# Designing a helical binder against a DUF59 domain surface

The target is a DUF59 domain-containing protein from Chloroflexota. Its binding site is a mostly greasy surface with a few charges around it. A loop presents L68, P71, F72, C73 and P74; a helix adds Y75, G76, P77, A78, L80, E81 and R84; strand residues I97 and L99 lie alongside. Prolines and an exposed phenylalanine offer shape and hydrophobic area but few polar partners, so a binder must fit closely while respecting the acidic residues E41, E81 and E101. Every structure and every binding outcome below is a model's estimate, not a laboratory measurement.

Target sequence: MSEQTNTSSPKPNRPEWEARKTHPKLAEQAEKALRTVVDPELGMDVVTLGLIRNLQIFDESANLVMILTTPFCPYGPAILEAARRKVEEALQKPTTIELGEEIWERDMMEEGAAEMLGLW

The starting binder is a 67-residue helical miniprotein that meets this surface mainly through helix 1 and helix 2.

Starting binder: SAAGISPLMRRYLEVVAKHFVRYMRRGEMSEEEFEDFIRRMREVGYSEEVIRELRRILEELKREAAQ

Modelled complex:
């Protein structure tokens, strides 16, 4: 845990998905599918927003860890199911989804996305 | 629909309740803001069964946090 970090670090706050190391081509396919899932509160896809915190791919299944831009979004369950379904279809593997408890922060977004939303 | 509460919906309600308690303890959200969220849930079409479950989870977490 960084003791001195304010948010001026040059790196984005985007975790590296395990699947990118273990199954890089499948991870790319899943990412492409996930970019079709749009958060209705902000109008951007869930990958651009940094909501996909991890993807694990196994021989017979996959697991997706996702958060929401706000827990107080009543559309949350629908977005989560859409993400799960898109990965399942793309990978042809039974896919589970876990809703994380991390609080979404703007530095989780891809470069330039926050400016498009007027957040910076 | 009153089709029951799926595992994903239950997890979502748990996460929502946990964050409400966290923010309320910090003084960053009020009971009024929670009731505003409940009104939004109704507008979207959530059943009263789901709303009651959210309230039940929230009260349980409040009691645990007070200990």

## Helix 1 over P71 and L99

When you put M9->N, V15->W, H19->N and F37->V into the binder together, predicted affinity for the target falls sharply, and the start remains the current lead. W15 keeps V15's contact with L99, adds L68, T70 and P71, and hydrogen-bonds to the backbone of G100. Elsewhere, M9's packing on P77 nearly vanishes, N19 keeps P71 but not F72, and V37 keeps F72 but not C73 or P74. The lost hydrophobic contact may outweigh W15's gains, though the four mutations cannot be separated.

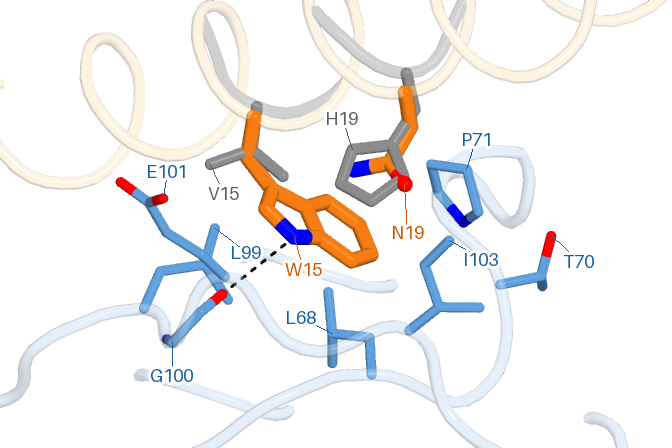
Binder mutations V15->W and H19->N near target residues L68, P71, L99 and G100, with old side chains in gray, new ones in orange and the target in blue. Dashes in these pictures mark polar contacts in a single prediction; the discussion ignores those that don't recur across predictions.

The K18->P substitution, also in helix 1, reduces predicted affinity for the target, so it is not kept. K18 forms a salt bridge with the target's E101; P18 has no steady target contact. The lost charge pairing is one likely cause, but proline also fits poorly inside a helix, and this variant cannot tell the two apart.

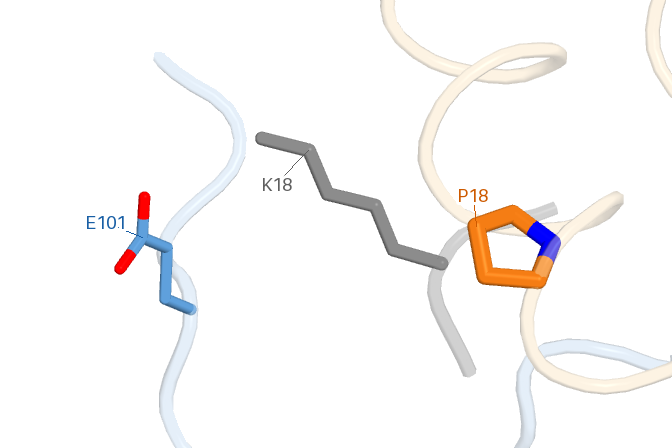
Binder mutation K18->P beside target residue E101.

For the V15->Y variant, the predicted strength of binding grows, and Y15 is carried forward in a new current lead. V15 packs only on L99, while Y15 covers both P71 and L99. The gain comes even though the binder's R11 loses its salt bridge with E101 and its hydrogen bond to the backbone of L99, and H19 loses F72. The larger aromatic surface probably suits this greasy patch.

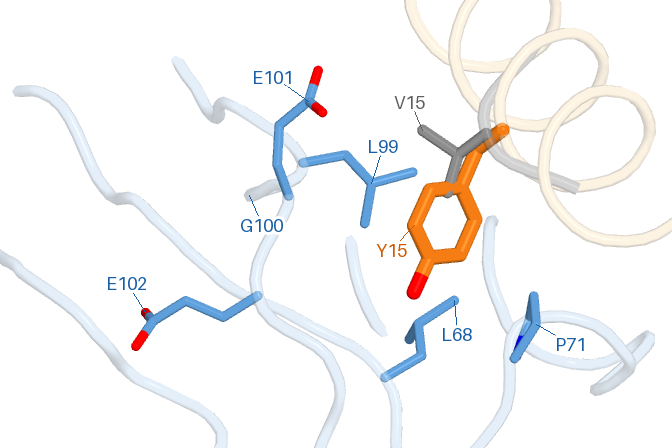
Binder mutation V15->Y near target residues L68, P71, L99 and E101.

## Helices 1 and 2 around F72 and P74

Relative to the current lead, L8->A, M9->D, H19->A and F37->L together probably bind far worse, and the lead stands. In helix 1, L8 gives up L80 and I97, leaving A8 with only a faint touch on P77, and D9 makes little of M9's former contact there. A19 covers P71 and F72. In helix 2, L37 holds F72 but loses C73 and P74. The shared loss of hydrophobic contact is a reasonable explanation, without assigning blame to any one mutation.

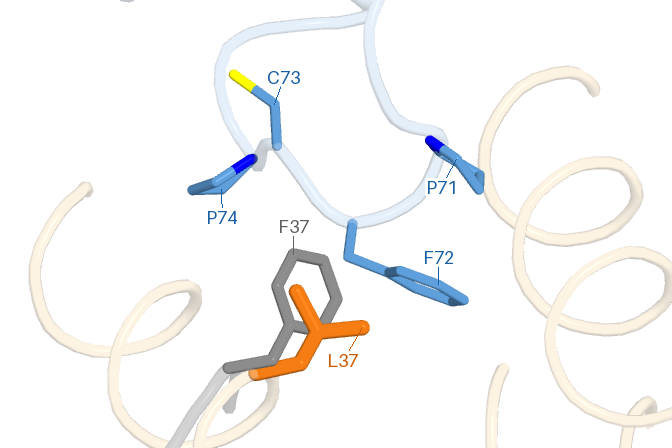
Binder mutation F37->L near target residues P71, F72, C73 and P74.

When you put K18->E, F20->L, F37->W and V44->A into the binder, predicted affinity for the target falls steeply; none is kept. E18 replaces K18's salt bridge to E101 with no steady contact, as might be expected when acid faces acid. L20 still packs on F72. W37 also packs there and hydrogen-bonds to its backbone, but loses C73 and P74, while A44 keeps P74 and loses Y75. The individual costs remain unresolved.

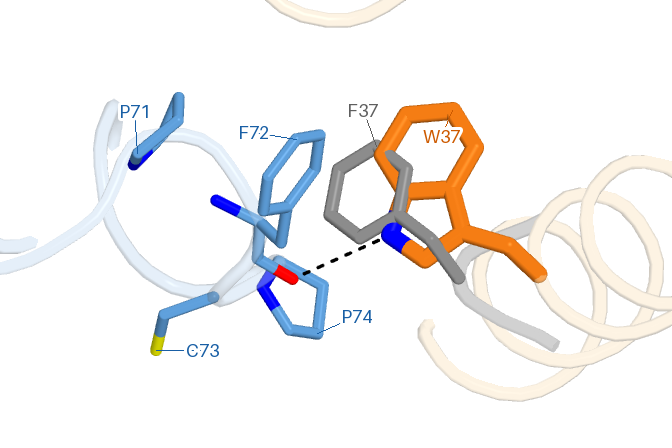
Binder mutation F37->W near target residues P71, F72, C73 and P74.

The combined Y12->W, H19->N, I38->V and V44->I substitution enhances predicted affinity for the target, and all four mutations join the current lead. In helix 1, Y12 packs on L68 and P77 and hydrogen-bonds to the backbone of C73; W12 trades these for P74, G76, P77 and L99. N19 packs on F72 as well as P71. In helix 2, I44 keeps V44's contacts with P74 and Y75, and position 38 has no steady contact before or after. Broader hydrophobic coverage may help, but no single mutation earns the credit.

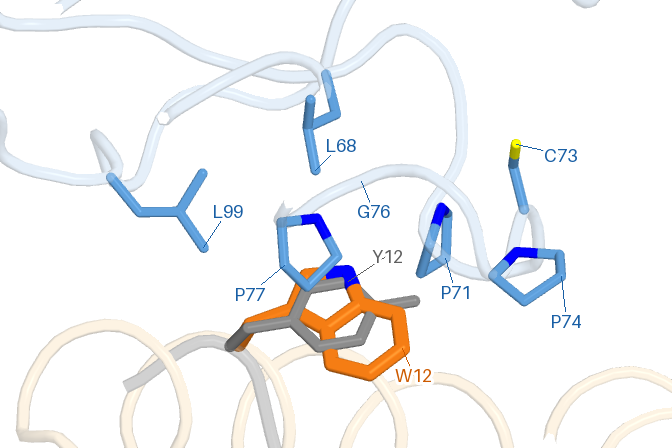
Binder mutation Y12->W near target residues L68, C73, P74, G76, P77 and L99.

## The start of helix 1 beside P77, L80 and E81

For the W12->A, Y23->E, M24->I and L58->F variant, the predicted strength of binding grows, and all four mutations enter the current lead. A12 retains only P77 from W12's contacts, and E23 still packs on F72 as Y23 did. Position 24, in helix 1, and position 58, in helix 3, have no steady target contact in either version. Meanwhile S6 gains a hydrogen bond to E81, and L8 reaches E81 and R84. The smaller A12 may give its neighbors room to settle, although the mutations were not tested apart.

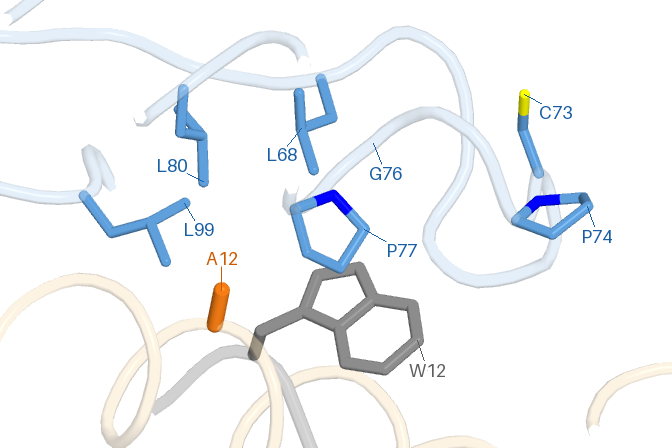
Binder mutation W12->A near target residues L68, P74, G76, P77 and L99.

Relative to the current lead, L8->R probably binds far worse, so L8 stays. In the lead, L8 packs on L80, E81, R84 and I97. The R8 variant has no reliable modelled pose, so its contacts cannot be read. A positive charge is likely a poor replacement for a greasy side chain between L80 and I97, with R84 also nearby.

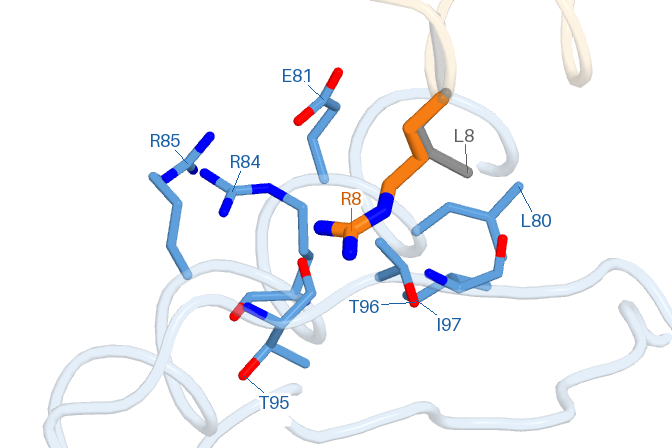
Binder mutation L8->R, laid onto the earlier design's pose, near target residues L80, E81, R84 and I97.

## Both helices along the loop and target helix

When you put I44->E into helix 2, predicted affinity for the target falls, and I44 is retained. I44 packs on P74 and Y75. E44 still packs on Y75 and adds a hydrogen bond to it, but loses P74. One polar contact apparently does not repay the lost hydrophobic packing.

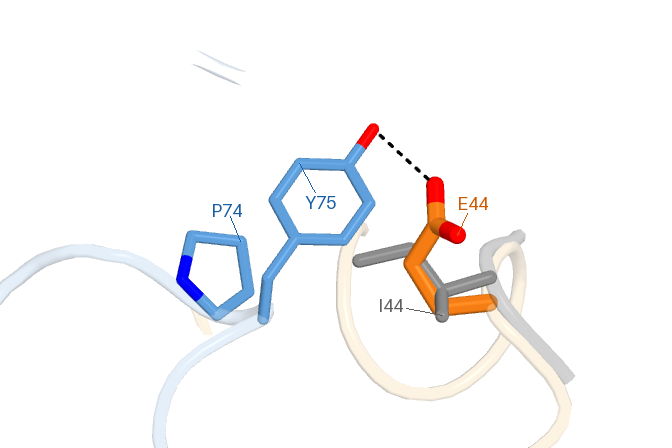
Binder mutation I44->E near target residues P74 and Y75.

The L8->W, M9->S, F37->I and M41->Y substitution greatly reduces predicted affinity for the target, and the lead is unchanged. At stake are L8's contacts with L80, E81, R84 and I97, M9's packing on P77 and backbone hydrogen bond to E81, and F37's hold on F72, C73 and P74; M41 only grazes P74. With no trustworthy pose for the variant, the contacts cannot say which change does the damage.

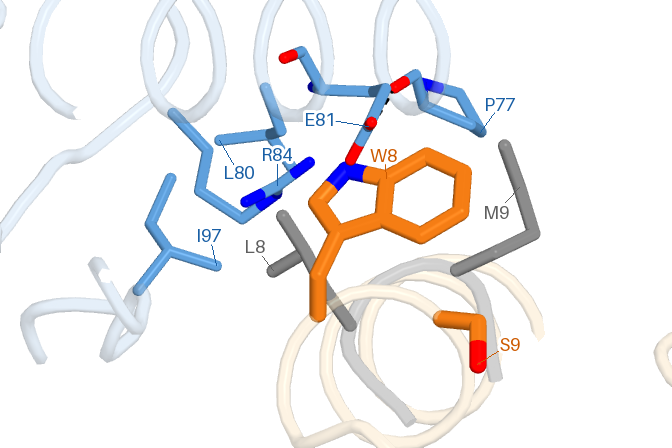
Binder mutations L8->W and M9->S near target residues P77, L80, E81, R84 and I97.

For the A12->P variant, the predicted strength of binding shrinks greatly, so A12 remains. P12 keeps the packing on P77 and even adds L80. However, S6 loses its hydrogen bond to E81, and L8 loses L80 and E81. Proline probably disturbs helix 1 here, at its neighbors' expense.

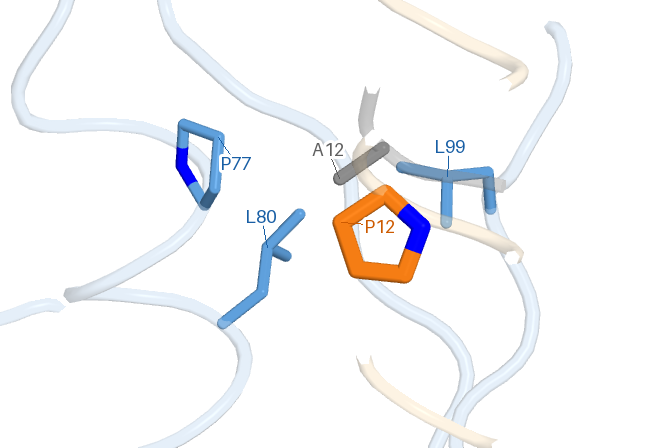
Binder mutation A12->P near target residues P77, L80 and L99.

Relative to the current lead, Y15->L, N19->I, F20->Y and I44->W together probably bind far worse, and none is adopted. The lead's Y15 packs on L68, P71 and L99, N19 on P71 and F72, F20 on F72, and I44 on P74 and Y75. The variant's pose is too uncertain to show what replaces these contacts, so the cause stays open.

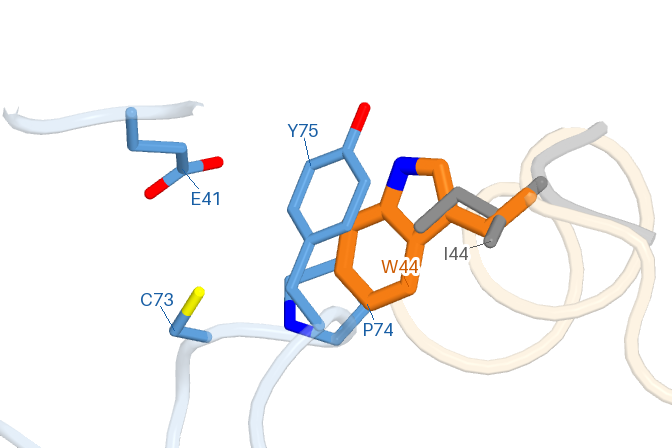
Binder mutation I44->W, laid onto the earlier design's pose, near target residues E41, C73, P74 and Y75.

When you put G4->S, P7->R, Y15->V and N19->Y into the binder, predicted affinity for the target drops heavily, leaving the lead in place. G4 and P7 have no steady target contact beforehand, whereas Y15 and N19 cover L68, P71, F72 and L99 between them. Losing Y15's aromatic surface may contribute, but the pose is unreliable and the mutations came together.

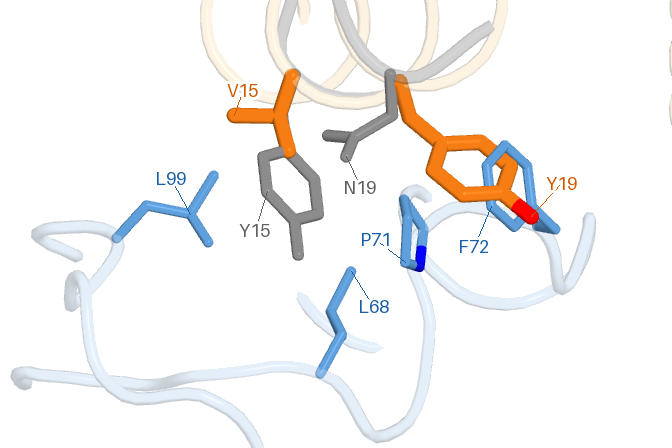
Binder mutations N19->Y and Y15->V, laid onto the earlier design's pose, near target residues L68, P71, F72 and L99.

## Positions 8 and 9 at P77 and E81

The M9->Q substitution strongly reduces predicted affinity for the target, and M9 is kept. M9 packs on P77 and its backbone hydrogen-bonds to E81; Q9 has no steady target contact. S6 also loses its hydrogen bond to E81, and L8 its packing there. A polar side chain seems poorly suited to P77.

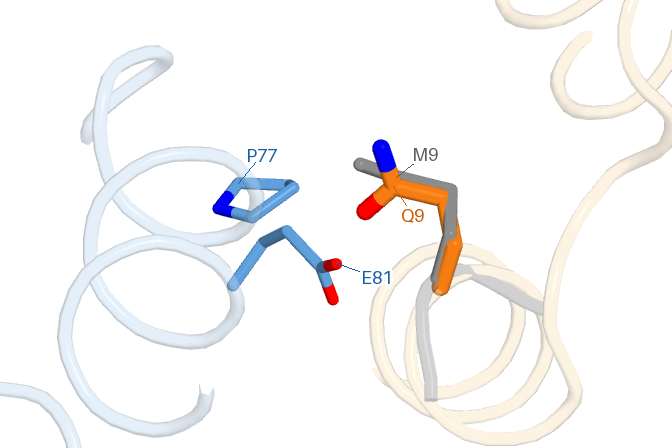
Binder mutation M9->Q near target residues P77 and E81.

For the L8->M variant, the predicted strength of binding shrinks, so L8 holds its place. M8 still packs on L80, E81 and I97 but loses R84. Both side chains are hydrophobic, so the difference may lie in fit; the contacts explain it only in part.

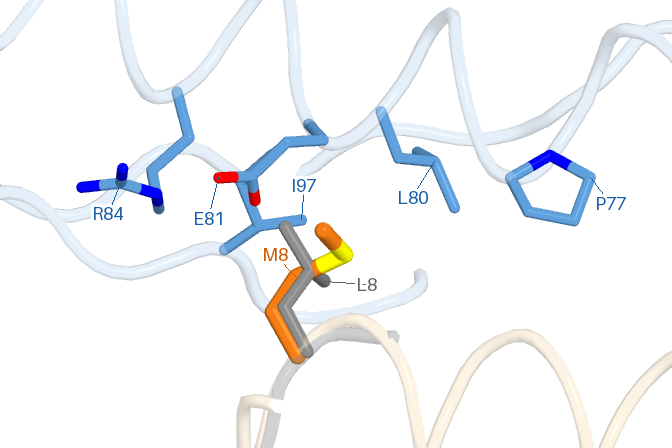
Binder mutation L8->M near target residues P77, L80, E81, R84 and I97.

## Helix 1 and the following loop at F72

Relative to the current lead, R11->K, V16->A, F20->Q and M29->F together probably bind far worse, and the lead is retained. K11 packs on L99, which R11 merely grazes; A16 keeps a faint touch on P71 but loses V16's on P77. Q20 and F29 both still pack on F72. These contacts do not account for so large a drop, though a polar Q20 against an aromatic ring is one suspect.

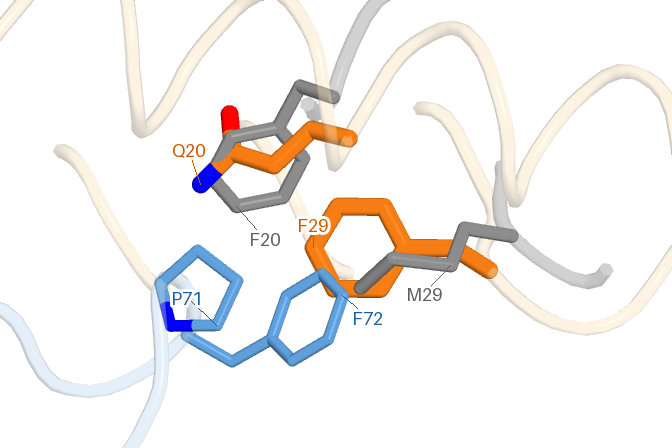
Binder mutations F20->Q and M29->F near target residues P71 and F72.

The best design overall is therefore the lead formed by W12->A, Y23->E, M24->I and L58->F on top of the earlier gains. It is predicted to bind far better than the start.

Final binder: SAAGISPLMRRALEYVAKNFVREIRRGEMSEEEFEDFVRRMREIGYSEEVIRELRRIFEELKREAAQ

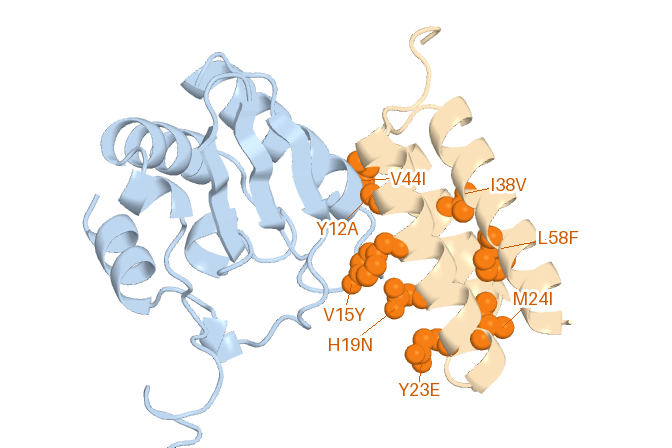
The whole final complex, with the target in pale blue, the binder in pale orange and the side chains that differ from the start shown as orange spheres.

## What this target wants from a binder

The predictions favor a hydrophobic core on helix 1. Position 8 wants leucine against L80 and I97: arginine and even methionine fare worse alone. Position 9 wants methionine against P77, since glutamine alone is costly. Tyrosine suits position 15, where it improves on valine across P71 and L99. At position 12, alanine belongs to the best design and proline is harmful, but alanine's own benefit over tryptophan was never isolated.

On helix 2, position 44 favors isoleucine over glutamate beside P74 and Y75. F37 spans F72, C73 and P74, and every group that replaces it is predicted to do worse, though never in isolation. Asparagine at 19 appears in both stronger and weaker combinations, so its value is unsettled, as is that of F20 at F72.

Polar contacts look supportive. In the final model, S6 hydrogen-bonds to E81, R40 pairs with E41, and Y46 hydrogen-bonds to the backbone of P74 and A78; none of these three was varied. Losing K18's positive charge near E101 coincides with weaker predictions, yet R11's salt bridge to E101 proved dispensable when Y15 arrived. The predictions therefore advise against placing polar or charged side chains on the greasy patches at positions 8, 9 and 44, against proline within helix 1 at positions 12 and 18, and against judging a mutation by its number of contacts alone.